Biochemist: The target is an HNH endonuclease family protein from Rhodovulum sulfidophilum.

Target sequence: MAFPPDAVRVASLTLKQITSSLRVHGRWFAPYTGQVITDAGDLDIDHIVPLRYAWGHGAASWPAAKRARFARDPVNLLPVNASANRSKGARGPLEWLPPDPGFRCQYVLRFRRIAASYGLVQSAAEERELVALTGRVCGA

Starting minibinder sequence: DLRKGDKIEVKATKNKEKKKYHLEITLTYDSYPIKNELFFSDEKIFEKHKKLVEEAKKALENGEKMDPKSRQLLVTVKGIPL

A model of the two together, with the target as the first chain:
């Protein structure tokens, strides 16, 4: 088993169960689309840096404990519209960006910071493209 | 790995007469705040969540390893109330 049980799938199921049976409800800002969501059925918990992306960029060689930390790290988890999450899949920022242009700069910065903090490996060409992308979405 | 300015801010409001309790939780990561809100009708459930969010806040600010309950709560704050 490459990663521990899928925290994203478990979180999505738990959201639906909790909002239907507990005395708690929420308002979640979903930054990929800029929407506030109050219906847990419309919400997914997304890995900013997807597990499959990380696998292809060095996570395959990590100790199991490090993979478990990555899969459940709150800095890598974001409430988002389920439709936007399906659109993203396991793609990185060179292949997909949030539909809301207002979050794109922050998305790329978070992606790169999380990837760097876990020591994910980027090729020199990927790093140049990521730097250029950062300049485009964060620059004036 | 935390930077200056990363933080969890917690604002708690209680109205015991109307049994309405509110947590406003702002997670700032990489200088960008994202605010989420939880609303409770049960004081004990509210106090439990408030305590766990405050413990997560301390762990984050002190660079401490978060215990599993505090880590799970941050997932809850982002989308899953406990």
């Amino acid at each position: 088993m490459a990663f521990p049980p899928d925290a994203v799938r478990v979180a999505s199921l738990t959201l639906k169960q909790i909002t239907s049976s507990l005395r708690v409800h929420g308002r979640w800002f979903a930054p990929y689309t800029g929407q506030v969501i109050t219906d847990a059925g419309d919400l997914d918990i997304d890995h900013i840096v997807p597990l499959r992306y990380a696998w292809g960029h060095g996570a395959a060689s990590w100790p199991a404990a490090k993979r478990a930390r990555f899969a459940r790290d709150p800095v890598n988890l974001l409430p988002v519209n389920a439709s936007a999450n399906r659109s993203k899949g396991a793609r990185g920022p060179l292949e997909w960006l949030p539909p809301d242009p207002g979050f794109r700069c922050q998305y790329v910065l978070r992606f790169r910071r999380i990837a760097a903090s876990y020591g994910l490996v980027q090729s020199a060409a990927e790093e140049r493209e990521l730097v250029a992308l950062t300049g485009r979405v964060c620059g004036a | 790995d935390l930077r200056k300015g990363d933080k969890i801010e917690v604002k708690a409001t209680k109205n015991k007469e109307k049994k309405k309790y509110h947590l406003e939780i702002t997670l700032t990561y990489d200088s960008y705040p994202i605010k989420n809100e939880l609303f409770f009708s049960d004081e004990k459930i509210f106090e439990k969540h408030k305590k766990l969010v405050e413990e997560a806040k301390k762990a984050l600010e002190n660079g401490e390893k978060m215990d599993p309950k505090s880590r799970q709560l941050l997932v809850t704050v982002k989308g899953i109330p406990l």

All structures and binding effects here are predictions, so experiments might show something different.

The first candidate puts histidine in place of the binder's Phe39. What happens?

Structural biologist: Phe39, in strand 3, shares a backbone hydrogen bond with target His25 and rests against His25 and Arg27. The edit is predicted to weaken binding, and no reliable pose emerges. Histidine could make the same backbone bond, so the less polar phenyl ring probably matters.

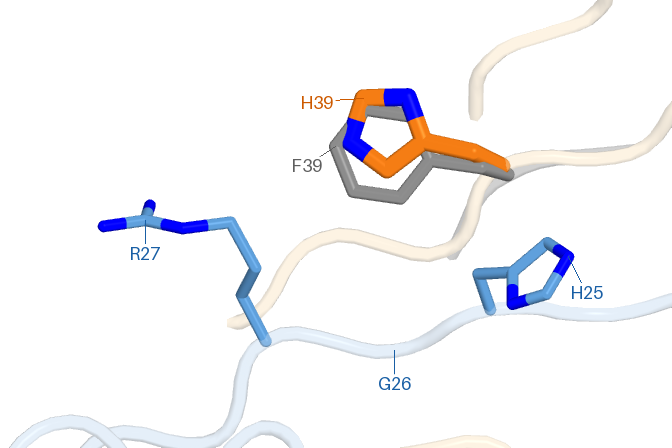
Histidine in place of Phe39 near target His25, Gly26 and Arg27, with the old side chain gray, the new one orange and target residues blue. In every panel, a dashed line is a polar contact in that particular model; the text goes by what most predictions agree on, which may be fewer bonds.

Biochemist: What about proline in place of Lys65?

Structural biologist: This binder loop residue has no lasting contact with the target. The candidate ranks better and becomes the best design so far. Proline makes no steady contact either, while binder Arg71 leaves target Pro74 and nears target Arg72. Those contacts don't explain the gain, though proline may stiffen the loop.

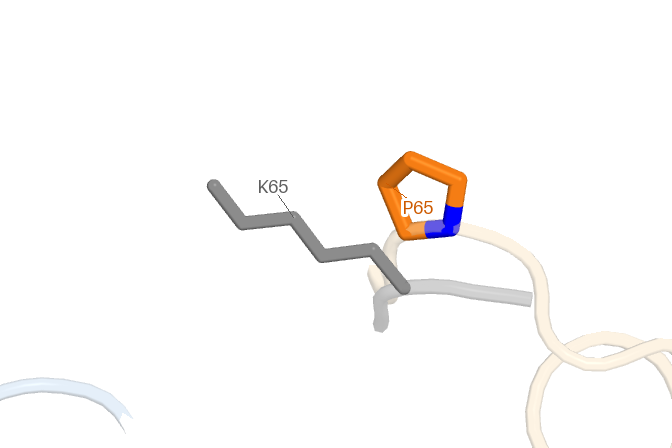
Proline in place of Lys65, with no target residue close enough to draw.

Biochemist: With Pro65 kept, how does methionine in place of Ile34 fare?

Structural biologist: Ile34, in strand 3, touches target Pro31. Predicted binding is weaker. Methionine reaches target Pro31 and Leu78, but binder Tyr29 loses target Ile114, so the extra reach may come at a cost nearby.

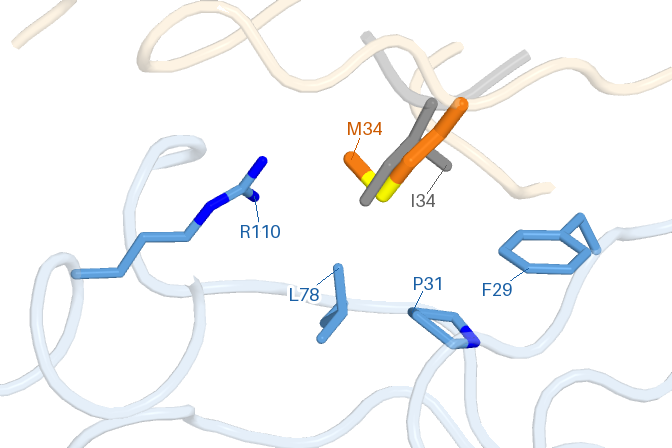
Methionine in place of Ile34, with target Phe29, Pro31, Leu78 and Arg110.

Biochemist: And methionine in place of Tyr32?

Structural biologist: Tyr32, also in strand 3, lies against target Phe103 and Gln106 and has a backbone hydrogen bond to Arg110. This candidate is inferior by the score. Methionine keeps the packing but loses the bond, and the binder shifts, separating its Ile34 from target Pro31. A flexible chain may position this strand less well than tyrosine's ring.

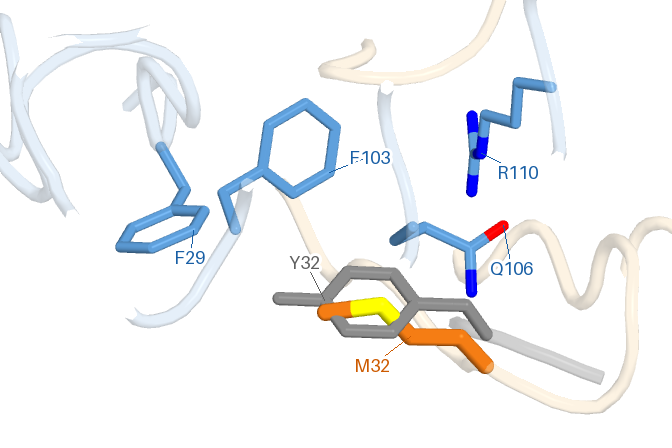
Methionine in place of Tyr32, with target Phe29, Phe103, Gln106 and Arg110.

Biochemist: What about isoleucine in place of Met66 together with arginine in place of Gln72?

Structural biologist: Met66 sits in a loop without a steady target partner, while Gln72, in helix 2, hydrogen-bonds to target Thr14. The pair ranks worse. Ile66 finds no partner either, and Arg72 trades the bond for contact with target Val10. That trade could be the cost, but the edits can't be separated.

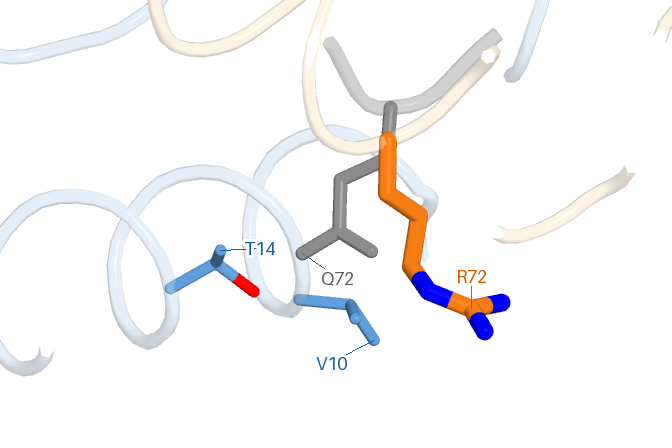
Arginine in place of Gln72, with target Val10 and Thr14.

Biochemist: What does leucine do in place of Phe40?

Structural biologist: Phe40, in strand 3, leans on target Val24. The edit is predicted to weaken binding. Leucine still meets Val24, while binder Tyr29 loses target Ile114 and binder Arg71 regains target Pro74. Perhaps the larger ring seats the binder better.

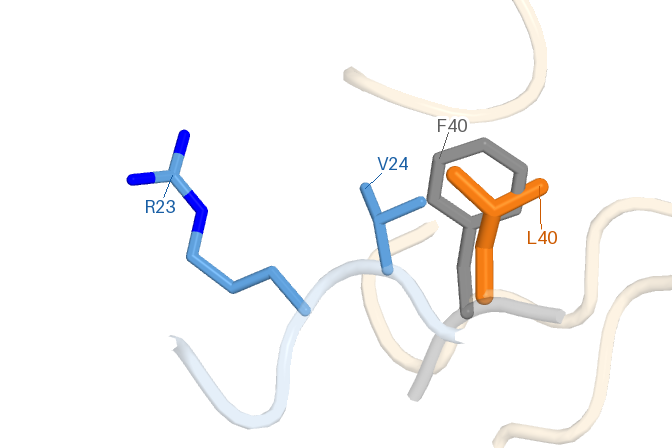
Leucine in place of Phe40, with target Arg23 and Val24.

Biochemist: And glutamate in place of Ile34?

Structural biologist: Isoleucine's partner is again target Pro31. Predicted binding is about the same, so Ile34 stays. Glutamate only grazes target Leu77, Leu78, Pro79 and Arg110. Binder Tyr29 loses its hydrogen bonds to target Arg110 and Arg113, while binder Asp1 gains a salt bridge to target Arg69, so the changes may cancel.

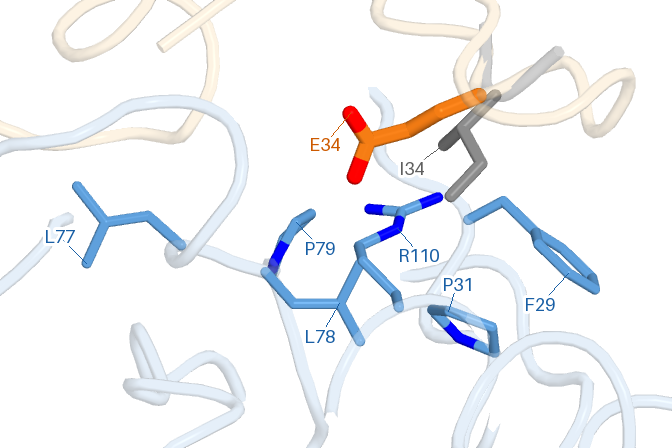
Glutamate in place of Ile34, with target Phe29, Pro31, Leu77, Leu78, Pro79 and Arg110.

Biochemist: How about leucine in place of Pro81?

Structural biologist: Pro81, in the binder's tail, touches target Gln17. The ranking is essentially unchanged, and proline stays. Leucine just brushes target Pro74, and binder Leu82 picks up target Leu77. The tail may simply accept several arrangements.

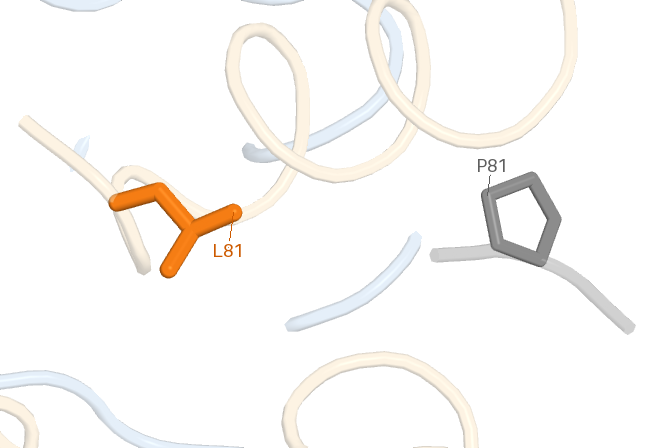
Leucine in place of Pro81, with no target residue near enough to show.

Biochemist: What comes of tryptophan in place of Tyr29?

Structural biologist: Tyr29, in strand 2, nestles against target Val75, Arg110, Arg113 and Ile114, hydrogen-bonding to both arginines. Predicted binding is weaker. Tryptophan keeps the backbone bond to Arg110 and most of the packing, but loses Val75 and the bond to Arg113. The missing hydroxyl or the added bulk could be responsible.

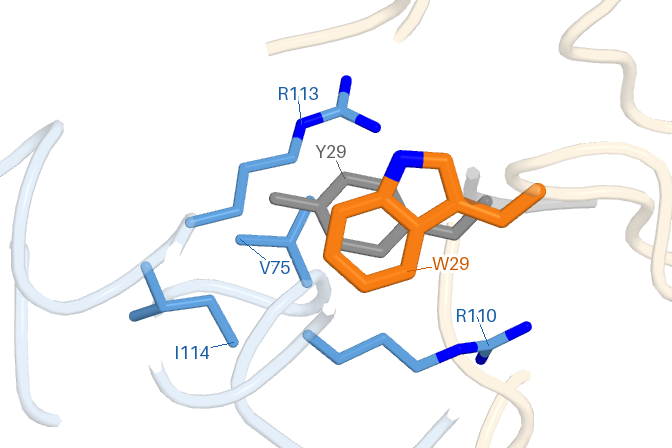
Tryptophan in place of Tyr29, with target Val75, Arg110, Arg113 and Ile114.

Biochemist: Take histidine in place of Tyr32 plus tyrosine in place of Leu38. What then?

Structural biologist: Both lie in strand 3, where Tyr32 meets target Phe103, Gln106 and Arg110, and Leu38 meets target Val24. The candidate ranks far worse and cannot be placed on the target with confidence. Both edits put polar groups into hydrophobic packing, so either might be at fault.

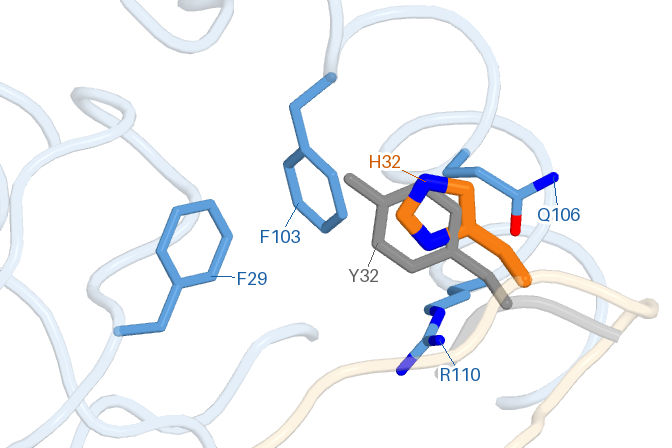
Histidine in place of Tyr32, with target Phe29, Phe103, Gln106 and Arg110.

Biochemist: And methionine in place of Ile34 with leucine in place of Lys78?

Structural biologist: Ile34 touches target Pro31, and Lys78, in helix 2, lies against target Trp28 and Leu43. Predicted binding is far stronger, making this the best design so far. The pose shifts: Met34 covers target Phe29 and Pro31, binder Tyr32 gains target Phe29, and binder Leu38 gains target Trp28, though binder Asp6 loses its salt bridge to target Arg113. The new Leu78 has no steady contact.

Methionine alone ranks worse in the same background, so the leucine makes the difference, by itself or jointly with Met34. Removing lysine may let strand 3 settle against target Trp28.

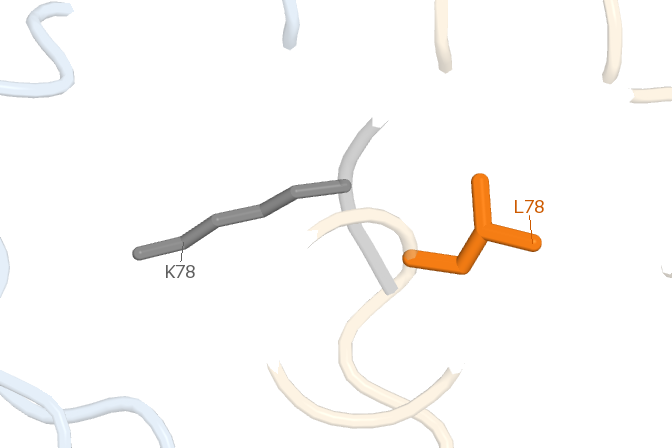
Leucine in place of Lys78, with no target residue close enough to draw.

Biochemist: Carrying both forward, what about glutamate in place of Tyr29, tyrosine in place of Glu37 and leucine in place of Ile45?

Structural biologist: Tyr29 now rests on target Arg110. Glu37, in strand 3, holds target Arg27 through backbone pairing, packing and a salt bridge, and Ile45, in helix 1, touches target Leu22. The candidate is far inferior by the score, with no dependable pose. Losing the salt bridge or the ring at position 29 is a plausible cause, but no edit is isolated.

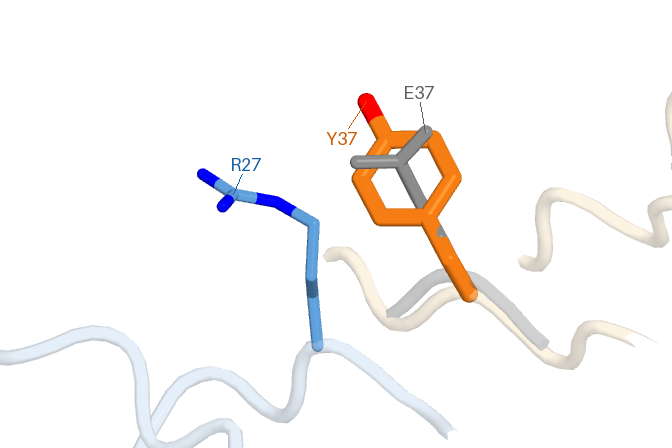
Tyrosine in place of Glu37, with target Arg27.

Biochemist: How about serine in place of Phe39, with phenylalanine in place of both Arg71 and Val77?

Structural biologist: Phe39 lies across target His25 and Arg27. In helix 2, Arg71 touches target Pro74, while Val77 touches target Ile18 and has a backbone hydrogen bond to Trp28. The edits are predicted to weaken binding greatly. In a shifted pose, Ser39 keeps only the backbone bond to target His25, Phe71 meets target Ala7, Arg72 and Leu77, and Phe77 has no stable partner. The lost ring at position 39 fits the earlier histidine result, though the other edits may contribute.

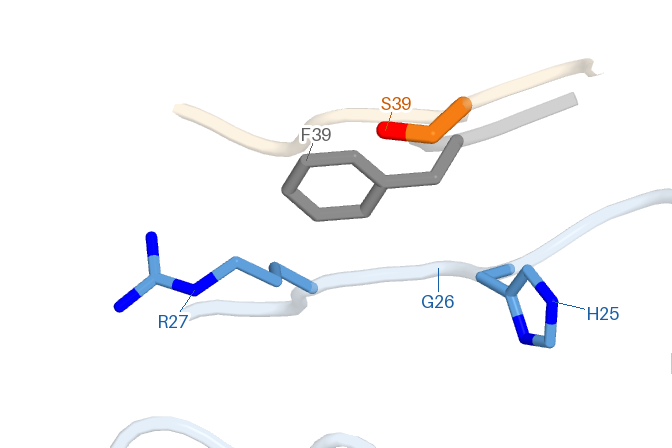
Serine in place of Phe39, with target His25, Gly26 and Arg27.

Biochemist: And glutamate in place of both Tyr29 and Met34?

Structural biologist: Tyr29 contacts target Arg110, and Met34 contacts target Phe29 and Pro31. The pair ranks far worse, and its placement is uncertain. Nearby target arginines might seem to invite acids, but charge apparently doesn't replace the packing. Glutamate at position 34 is neutral in the earlier design, which casts suspicion on Glu29, although the pose has since changed.

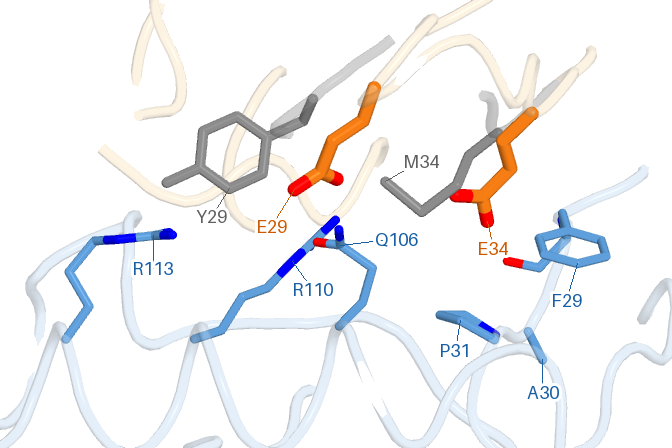
Glutamate in place of Met34 and Tyr29, with target Phe29, Ala30, Pro31, Gln106, Arg110 and Arg113.

Biochemist: What does glycine do in place of Asp30?

Structural biologist: This binder loop residue has a backbone hydrogen bond to target Gln106 and a salt bridge with target Arg113. The edit is predicted to strengthen binding and joins the best design so far. Glycine scarcely reaches Gln106, but binder Asp6 gains a salt bridge to target Arg110, binder Tyr29 meets target Phe103, and binder Tyr32 hydrogen-bonds to the backbone of target Pro31. A more pliable loop probably helps its neighbors settle.

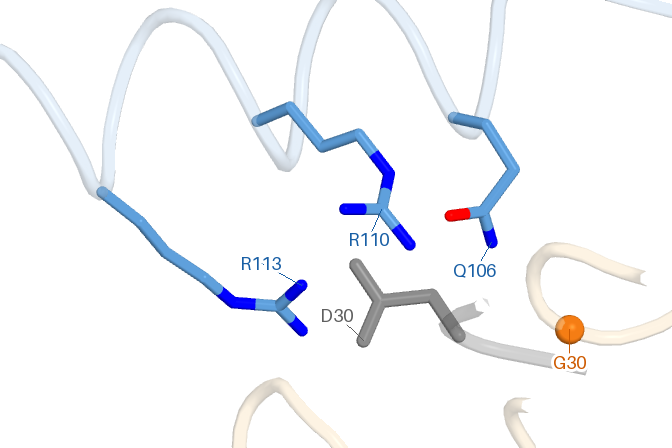
Glycine in place of Asp30, with target Gln106, Arg110 and Arg113.

Biochemist: What about leucine in place of Val10?

Structural biologist: The binder's Val10, in strand 1, makes no lasting target contact. The candidate ranks about the same, so valine stays. Leucine also finds no partner, which likely explains the indifference.

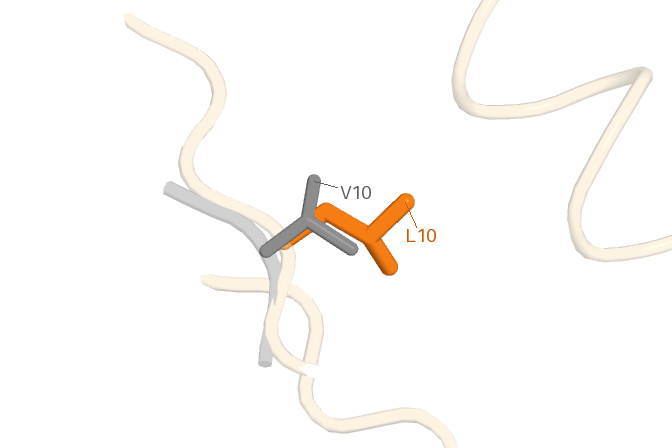
Leucine in place of the binder's Val10, with no target residue near enough to show.

Biochemist: And isoleucine in place of Thr28, with threonine in place of both Met34 and His49?

Structural biologist: Thr28, in strand 2, and His49, in helix 1, lack steady target contacts, while Met34 covers target Phe29 and Pro31. The candidate is superior by the score, and all three edits are kept. Thr34 retains target Phe29, and Ile28 and Thr49 remain unengaged. Binder Asp1 gains packing with target Val75 and backbone hydrogen bonds to Arg110 and Arg113, while binder Asp6 and Tyr29 let go of Arg110. Beta-branched residues suit strands, which may help at position 34, but no single edit can take the credit.

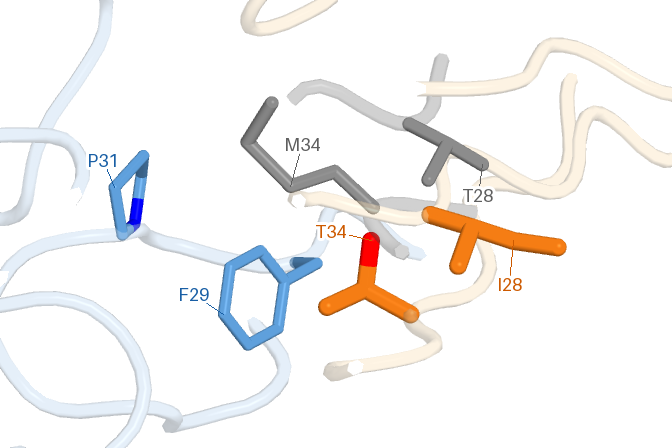
Threonine in place of Met34 and isoleucine in place of Thr28, with target Phe29 and Pro31.

Biochemist: Where does that leave the design?

Structural biologist: That candidate is the overall best, ranking far better than the start with a confidently predicted interface. It carries Ile28, Gly30, Thr34, Thr49, Pro65 and Leu78.

Its sequence is: DLRKGDKIEVKATKNKEKKKYHLEITLIYGSYPTKNELFFSDEKIFEKTKKLVEEAKKALENGEPMDPKSRQLLVTVLGIPL

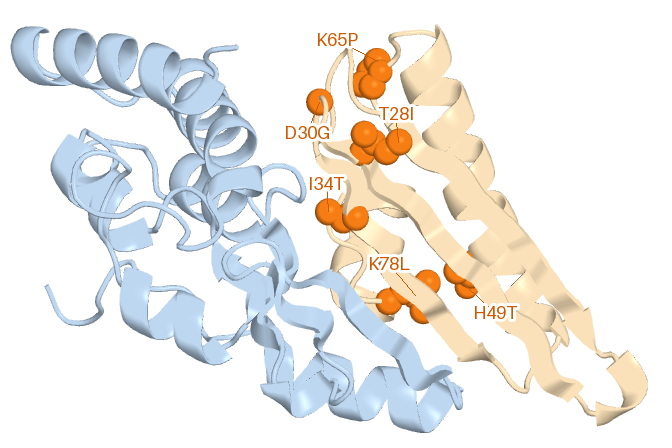
The whole final complex, with the target pale blue, the binder pale orange and side chains that differ from the start as orange spheres.

Biochemist: What does this target want from a binder?

Structural biologist: The predictions favor a strand that pairs with the backbone of target His25 and Arg27. Along it, they favor an acid at binder position 37 for target Arg27, phenylalanine at 39 across His25 and Arg27, and hydrophobic Leu38 and Phe40 against target Val24. Tyrosines at binder positions 29 and 32 suit the patch around target Phe29 and Phe103, with glycine at 30 between them.

Position 34 depends on context, with methionine and threonine favored only alongside other edits. Proline at 65 and leucine at 78 suggest that residues can help without steady side-chain contacts. The predictions argue against replacing the aromatics at binder positions 29, 32, 39 and 40, even with other rings where tried, and against giving up packing merely to put an acid near the target's arginines.